Nanobody design against a BolA family transcriptional regulator from Alphaproteobacteria

Target sequence: MEKSRLIEEKIRNVLAPVWLDVINESHLHKGHRGDDGSGESHFKLIVVSSAFEGLGRIQRHKLVHKVIDSTSMNIHALSIEAYSPEEKPSK

Starting nanobody (VHH), numbered sequentially along its chain: DVQLQESGGGLVQAGGSLRLSCAASGSVDDLLVMGWWRQAPGKEREFVARINLVRFTNLADSVKGRFTISIDSAENTLALQMNRLKPEDTAVYYCFAFDDSDYWGQGTQVTVSS

The predicted pose of the binder on its target:
């Protein structure tokens, strides 16, 4: 199972997002620090969920990192954009 | 390890009300997300209601104005008040919670007859 699909499953189960984009950015870091050669070391998440309502940016990032434990999944970098549905998501 | 047990399901006529309860073995104050999901036969499990770590509540559009979610910290329970029930609300309702792991109850059947 690809890490992107596992990330997607975990996010959907906990946050029930109205929009979710899981972007594998590992190719942008090929041969650089943190590249383990797996092709699944760097990810960007765009998550739109009502679970973020009332939460500040730091709380949202903490919640997503609780859902996606990058250390246990051997993910070197996880970039997060977290929006509530009332906010204007980039996609 | 948190154990969740639902109760309060049953058979009710359309327009009626039910109150579901979910007892948690650990403190509800330690959970980051709690909620209810439902699954009708032949359908995917769908989100119903959630309460987040700052106690902001959210409901699916299909149940807004009819359902209310709440936490009773003294009783250590999560509740779903369901009013003006419709046959379309017929499903198995699952209590859900999250801290660092996902916890699901066994489900309770709600059947709404016309």
């Amino acid at each position: 199972m690809e890490k992107s699909r596992l990330i997607e499953e975990k996010i959907r189960n906990v946050l029930a997002p109205v929009w979710l984009d899981v972007i594998n950015e590992s190719h942008l870091h090929k041969g650089h620090r943190g590249d383990d050669g797996s092709g699944e070391s760097h990810f960007k998440l765009i998550v739109v969920s009502s679970a973020f309502e009332g939460l500040g940016r730091i709380q949202r990032h903490k919640l997503v990192h609780k859902v996606i434990d990058s250390t246990s999944m051997n993910i070197h970098a996880l970039s997060i954009e977290a929006y509530s549905p009332e906010e204007k998501p980039s996609k | 390890d948190v154990q969740l047990q639902e109760s309060g399901g049953g058979l009710v006529q359309a327009g009626g009300s039910l109150r579901l309860s979910c007892a948690a073995s650990g403190s509800v104050d330690d959970l980051l997300v709690m909620g209810w999901w439902r699954q009708a036969p032949g359908k995917e499990r769908e989100f119903v209601a959630r309460i987040n770590l700052v106690r902001f509540t959210n409901l699916a559009d299909s149940v807004k104005g009819r359902f209310t979610i709440s936490i009773d910290s003294a009783e250590n329970t999560l509740a779903l008040q369901m009013n003006r029930l419709k046959p379309e609300d017929t499903a198995v309702y699952y209590c859900f919670a999250f801290d660092d792991s996902d916890y699901w109850g066994q489900g309770t059947q709600v059947t709404v007859s016309s």

The site comprised helical stretches around target Val14, Ala51 and Lys66, together with a loop carrying Glu53, Gly54 and Leu55. The binder's CDR2 lay along target residues 50 to 55, its CDR3 met target Val14, Lys66 and Val67, and its CDR1 reached target Leu63 and Lys66. All structures and binding effects described here were predicted by computer, not measured. Each design was made by mutating the running best, initially the starting nanobody.

Design 1. Predicted binding under p.Val54Met was impaired. In CDR2, Val54 had rested against target Gly54 and Leu55, and with methionine no reliable complex emerged. A compact, branched side chain may have suited this loop better than a long, flexible one.

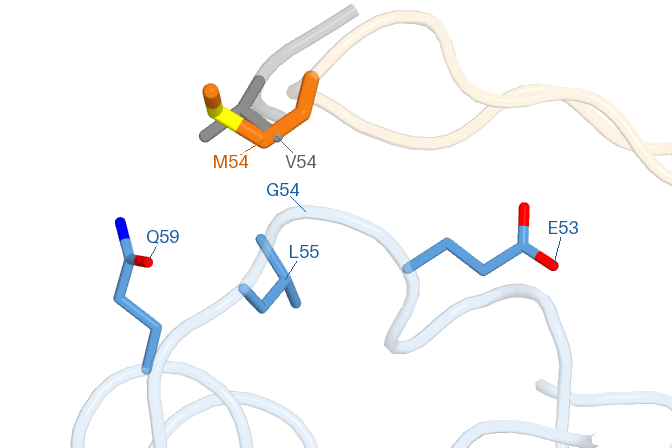
Binder p.Val54Met near target Glu53, Gly54 and Leu55, with the old side chain gray, the new one orange and target residues blue. Throughout, dashed lines are the polar contacts of just the one model drawn; the text follows the consensus of the predictions, so the two can differ.

Design 2. Consider p.Asn52His + p.Asp100Trp. The pair badly hurt predicted binding. Asn52 in CDR2 had hydrogen-bonded to the backbone of target Ala51 and Glu53, while Asp100 in CDR3 had formed a salt bridge with target Lys66. With bulkier rings at both positions, the binder could not be placed with confidence, and either mutation might have been responsible.

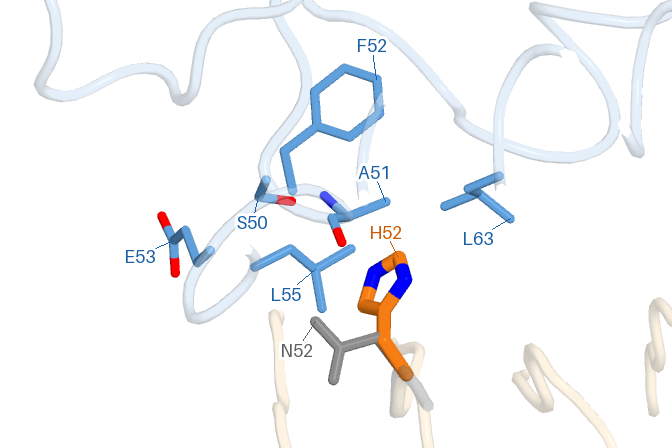
Binder p.Asn52His, laid onto the earlier design's pose, near target Ala51, Phe52 and Glu53.

Design 3. Relative to the running best, p.Val33Leu seemed to favor complex formation strongly in the model. Val33 in CDR1 had only grazed target Val14 and Leu63, whereas leucine also came within reach of Leu15 and Ala51. The extra carbon plausibly filled this hydrophobic patch better, although such light contacts hardly explained so large a gain. This became the running best.

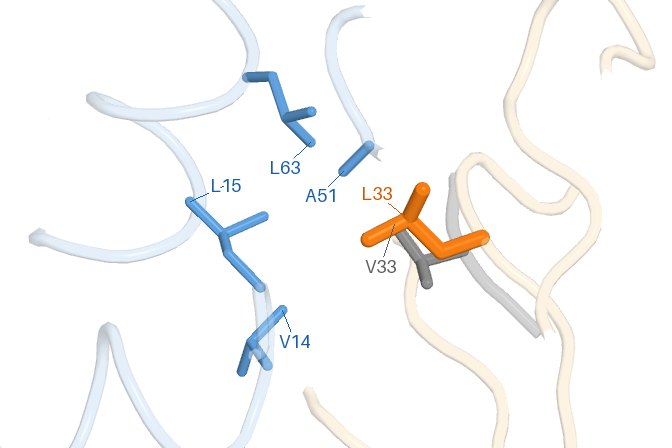
Binder p.Val33Leu among target Val14, Leu15, Ala51 and Leu63.

Design 4. Applied to this binder, p.Leu33Ser + p.Asp100Val yielded a much looser predicted binder. No dependable binding mode remained. Serine put a small polar group beside the hydrophobic patch, and valine could not pair with the charge on target Lys66. The two effects could not be separated.

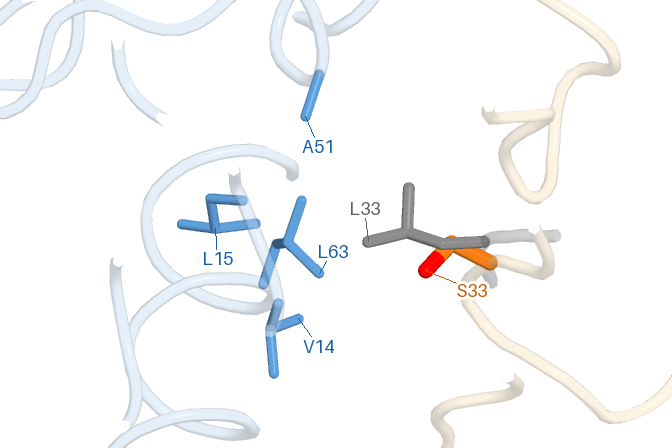
Binder p.Leu33Ser beside target Val14, Leu15, Ala51 and Leu63.

Design 5. For p.Phe56Ser + p.Phe98Gln + p.Asp100Ser, computed affinity was far lower than for the running best. Phe56 in CDR2 had leaned on target Glu53 and Gly54, and Phe98 in CDR3 had spanned target Val14, Leu63, Lys66 and Val67. Both rings went, along with the Asp100 salt bridge, and the complex became uncertain. Polar glutamine on that largely nonpolar surface was a plausible cause, though it was not tested alone.

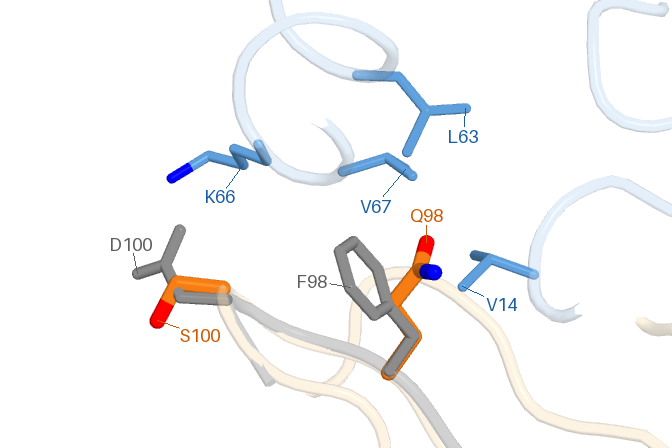
Binder p.Phe98Gln + p.Asp100Ser, laid onto the earlier design's pose, near target Val14, Leu63, Lys66 and Val67.

Design 6. The binder bearing p.Leu53Met + p.Phe56Tyr + p.Phe98Asn was predicted to engage the target much less tightly than the running best. Its placement was unresolved. The two CDR2 mutations were fairly conservative, at positions facing the target's Glu53 to Leu55 loop. Suspicion therefore fell again on exchanging the Phe98 ring for a polar amide, without proof.

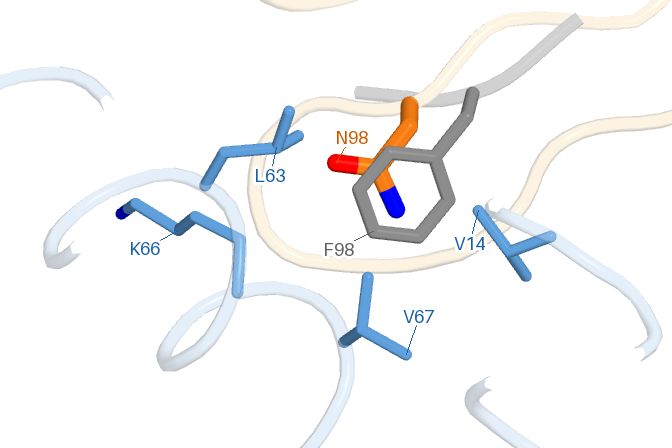
Binder p.Phe98Asn near target Val14, Leu63, Lys66 and Val67.

Design 7. Predicted binding under p.Phe56Ser + p.Asn58Gly + p.Asp102Ala was improved. Ser56 still touched target Glu53 but no longer Gly54. At position 58 in CDR2, glycine gave up a hydrogen bond to target Glu53 and most contact with Ser50, while Ala102 in CDR3 lost a faint contact with target Val14. Meanwhile, binder Leu33 settled against target Ala51. Smaller side chains may have let the binder sit closer, but no single mutation could be credited. All three were carried forward.

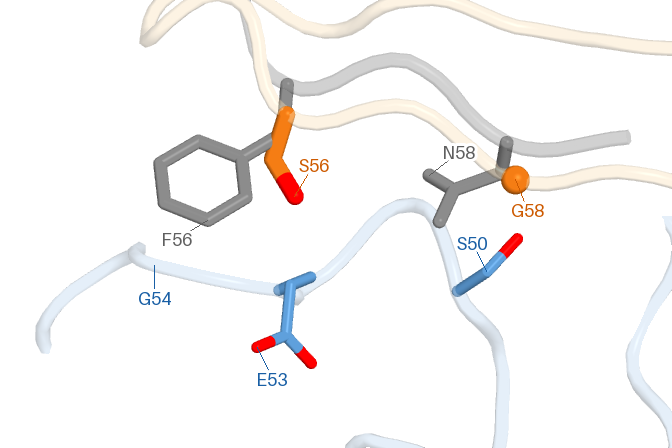
Binder p.Phe56Ser + p.Asn58Gly beside target Ser50, Glu53 and Gly54.

Design 8. Next came p.Asn52Thr + p.Leu53Met, which greatly hurt predicted binding. Met53 lay against target Leu55 as leucine had. Thr52 touched target Ala51 but made neither of the backbone hydrogen bonds that asparagine had made to Ala51 and Glu53. Their loss was the likelier explanation, since threonine's hydroxyl has less reach than asparagine's amide.

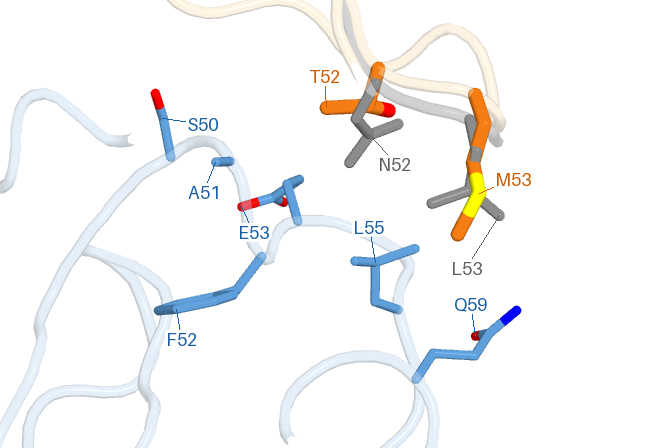
Binder p.Asn52Thr + p.Leu53Met near target Ala51, Glu53 and Leu55.

Design 9. Relative to the running best, p.Leu33Arg seemed to disfavor the modelled complex strongly. Leucine had nestled against target Ala51, and arginine left no credible docked arrangement. Burying a long, charged side chain among nonpolar residues was probably too costly.

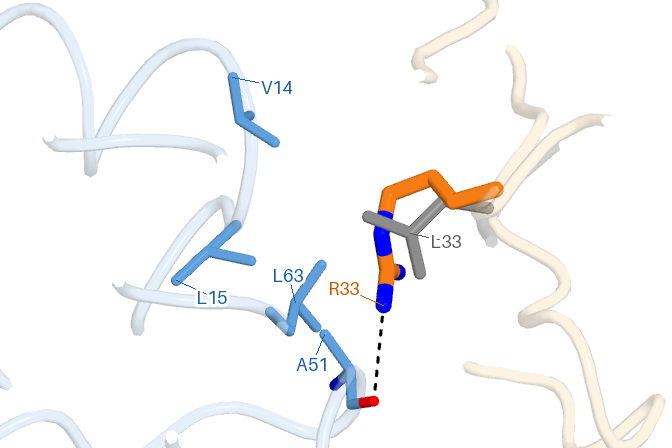
Binder p.Leu33Arg near target Val14, Leu15, Ala51 and Leu63.

Design 10. Introducing p.Arg50Gln + p.Asp100Ser yielded a tighter predicted binder. In CDR2, Gln50 kept arginine's hydrogen bonds to the target's Leu15 backbone and Ser50, kept its contact with Ala51, and added a hydrogen bond to Ser49. Ser100 only brushed target Lys66, so the salt bridge was dispensable here. Binder Leu33 gained packing on target Val14 and Leu15, and binder Ser56 gained a hydrogen bond to the target's Glu53 backbone. The shorter, neutral amide may have allowed a snugger fit, although neither mutation was isolated. The pair entered the running best.

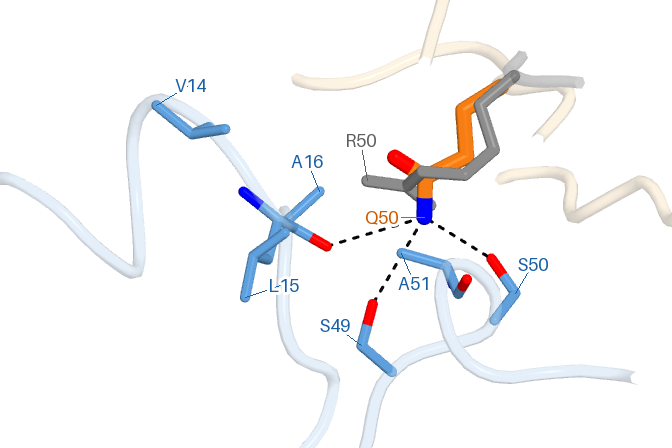
Binder p.Arg50Gln near target Leu15, Ser49, Ser50 and Ala51.

Design 11. With p.Asn52Arg, computed affinity was much lower than that of the running best. The model no longer found a convincing complex. Arginine can donate hydrogen bonds, but it was probably too long to present them to the backbone of target Ala51 and Glu53 as asparagine had.

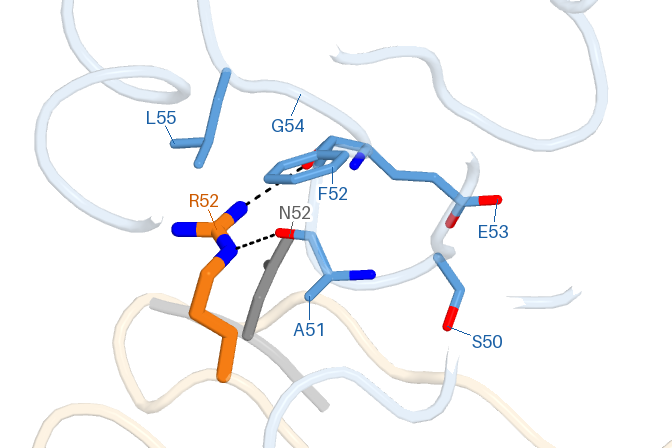
Binder p.Asn52Arg near target Ala51, Phe52 and Glu53.

Design 12. The binder bearing p.Gln50Arg + p.Phe98Asp was expected to engage the target far less tightly than the running best. It had no reliable pose. Arginine at position 50 had been compatible with earlier complexes, which pointed toward Asp98. A carboxylate there would have faced target Val14, Leu63 and Val67, and nearby target Lys66 evidently offered too little compensation.

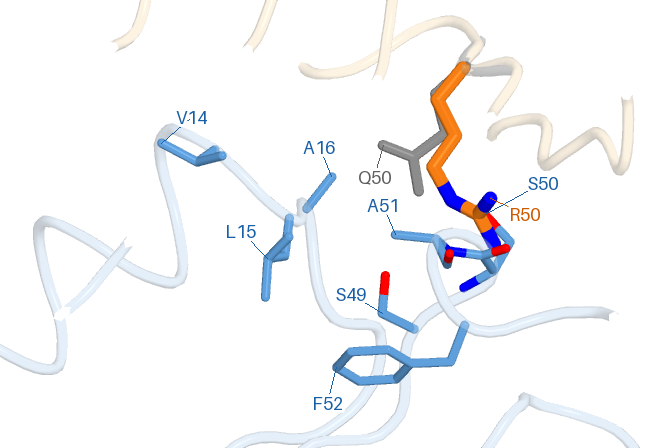
Binder p.Gln50Arg, laid onto the earlier design's pose, near target Leu15, Ser49, Ser50 and Ala51.

Design 13. Predicted binding under p.Asn52His was severely impaired. As in design 2, the binding mode became uncertain, but this time histidine was the only mutation. Its rigid ring presumably could not reproduce the amide's hydrogen bonds to the backbone of target Ala51 and Glu53.

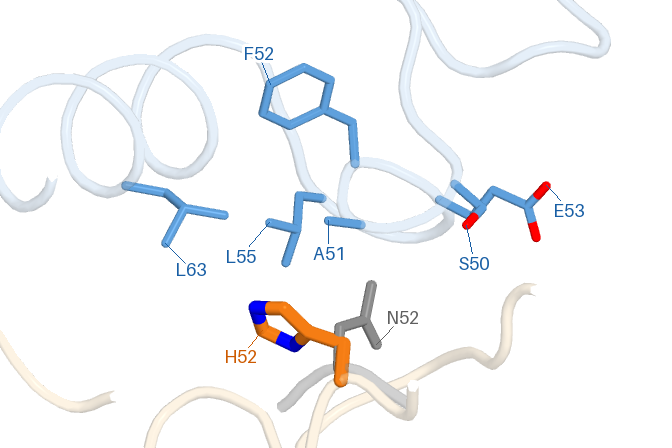
Binder p.Asn52His near target Ala51, Phe52 and Glu53.

Design 14. Consider p.Thr57Asp. It left predicted binding essentially unchanged. Both threonine and aspartate at this CDR2 position made only glancing contact with target Ser50, so the added charge probably had little to act on. The running best kept threonine.

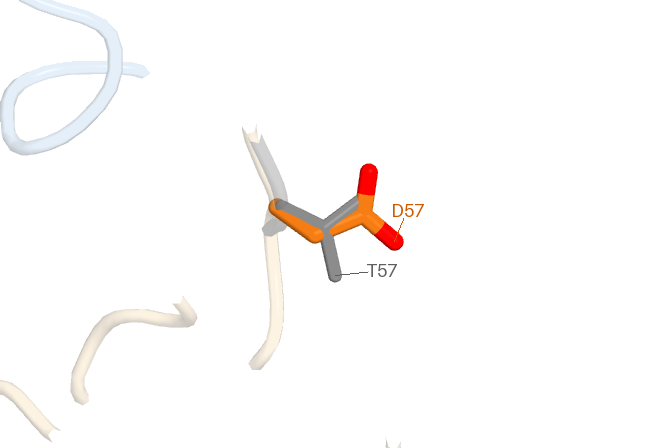
Binder p.Thr57Asp, with no target residue close enough to be drawn.

Design 15. Relative to the running best, p.Leu53Arg + p.Gly58Glu + p.Ser100Asn seemed to disfavor complex formation strongly in the prediction. Glu58 gained contact with target Ser50 and Asn100 hydrogen-bonded to target Lys66, but Arg53 lost leucine's hold on target Leu55. Binder Leu33 also lost its packing on target Leu15, and binder Gln50 lost its contacts with target Ser49 and Ala51. The new peripheral contacts apparently did not repay the disturbance at the center.

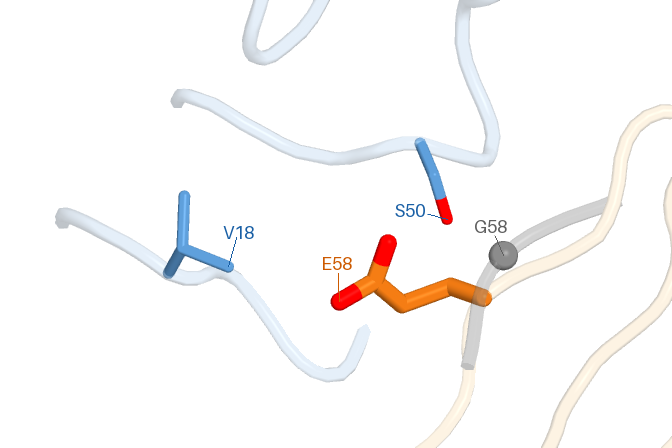
Binder p.Gly58Glu near target Val18 and Ser50.

Design 16. Applied to the running best, p.Val54Trp + p.Gly58Tyr yielded a far looser predicted binder. Large aromatic groups replaced the valine lying on target Gly54 and Leu55 and the glycine beside target Ser50, and no trustworthy complex resulted. Crowding at either position could have been responsible, and at position 54 it would have agreed with the methionine result.

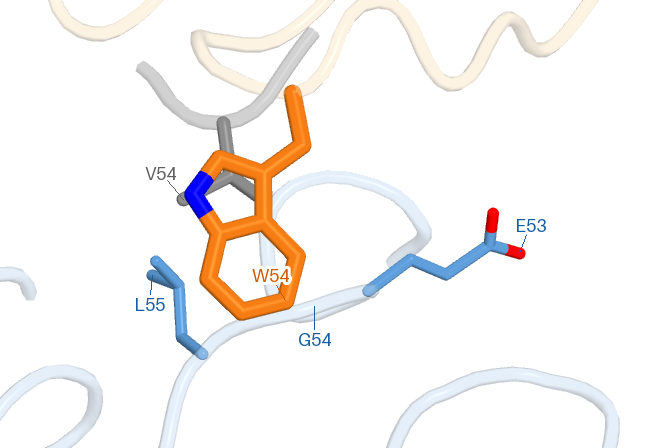
Binder p.Val54Trp near target Glu53, Gly54 and Leu55.

Design 17. For p.Leu33Trp + p.Ser100Met, computed affinity was far below that of the running best. The binder again lacked a well-defined position. Ser100 had scarcely met target Lys66, whereas Leu33 had fitted against target Val14, Leu15 and Ala51. Tryptophan probably overfilled that space, although a contribution from methionine could not be excluded.

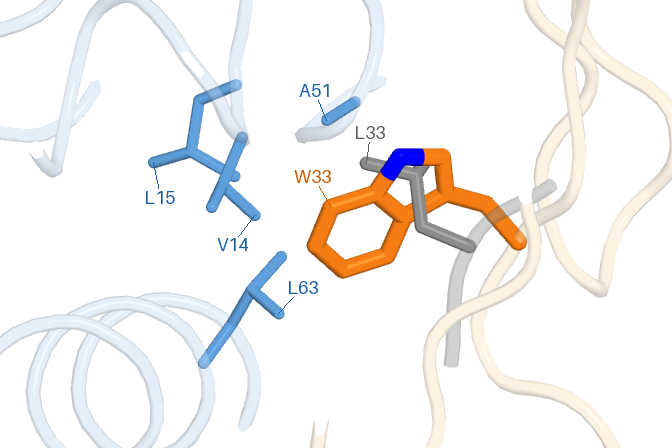
Binder p.Leu33Trp among target Val14, Leu15, Ala51 and Leu63.

Design 18. The binder bearing p.Leu32Phe was predicted to engage the target about as tightly as the running best. In CDR1, phenylalanine kept leucine's contacts with target Leu63 and Lys66 and also reached Lys62. There was apparently room for a ring, but the added contact brought no clear benefit, and leucine was retained.

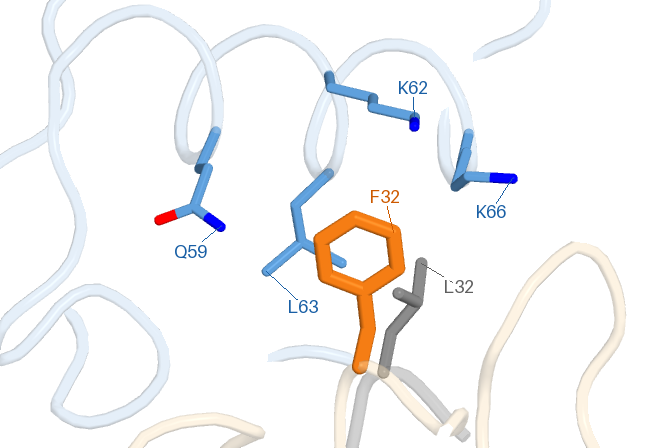
Binder p.Leu32Phe beside target Lys62, Leu63 and Lys66.

The best design overall was design 10, which carried p.Val33Leu + p.Arg50Gln + p.Phe56Ser + p.Asn58Gly + p.Asp100Ser + p.Asp102Ala. Its interface was modelled with confidence, and its predicted binding was far better than that of the starting nanobody.

Final sequence: DVQLQESGGGLVQAGGSLRLSCAASGSVDDLLLMGWWRQAPGKEREFVAQINLVRSTGLADSVKGRFTISIDSAENTLALQMNRLKPEDTAVYYCFAFDSSAYWGQGTQVTVSS

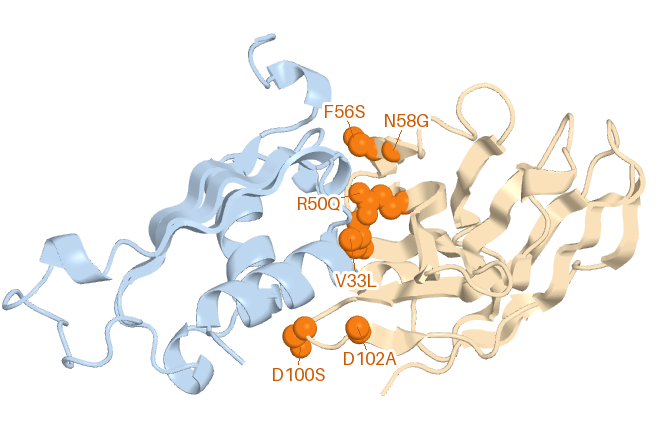
The whole final complex, with the target pale blue, the binder pale orange and the side chains that differ from the start as orange spheres.

The predictions favored a binder that combined fitted hydrophobic side chains with neutral hydrogen-bonding groups. On the hydrophobic side, they favored leucine at binder position 33 against target Val14, Leu15 and Ala51, and phenylalanine at 98 across target Val14, Leu63, Lys66 and Val67. Binder Leu53 and Val54 covered the target loop at Leu55. Framework Trp37 and Phe47 near target Ala16, and CDR3 Phe96 on target Val14, also contributed contacts but were never varied.

On the polar side, the predictions favored asparagine at binder position 52 for the backbone of target Ala51 and Glu53. Glutamine at 50, bonding to target Leu15, Ser49 and Ser50, and small residues at 56 and 58 were favored within combined mutations. Positions 32 and 57 each tolerated the one alternative tried, and a salt bridge to target Lys66 was not required. The predictions argued against replacing Asn52, placing polar or oversized residues at 33, enlarging Val54, and putting a polar or charged group at 98, although that last mutation always came with others.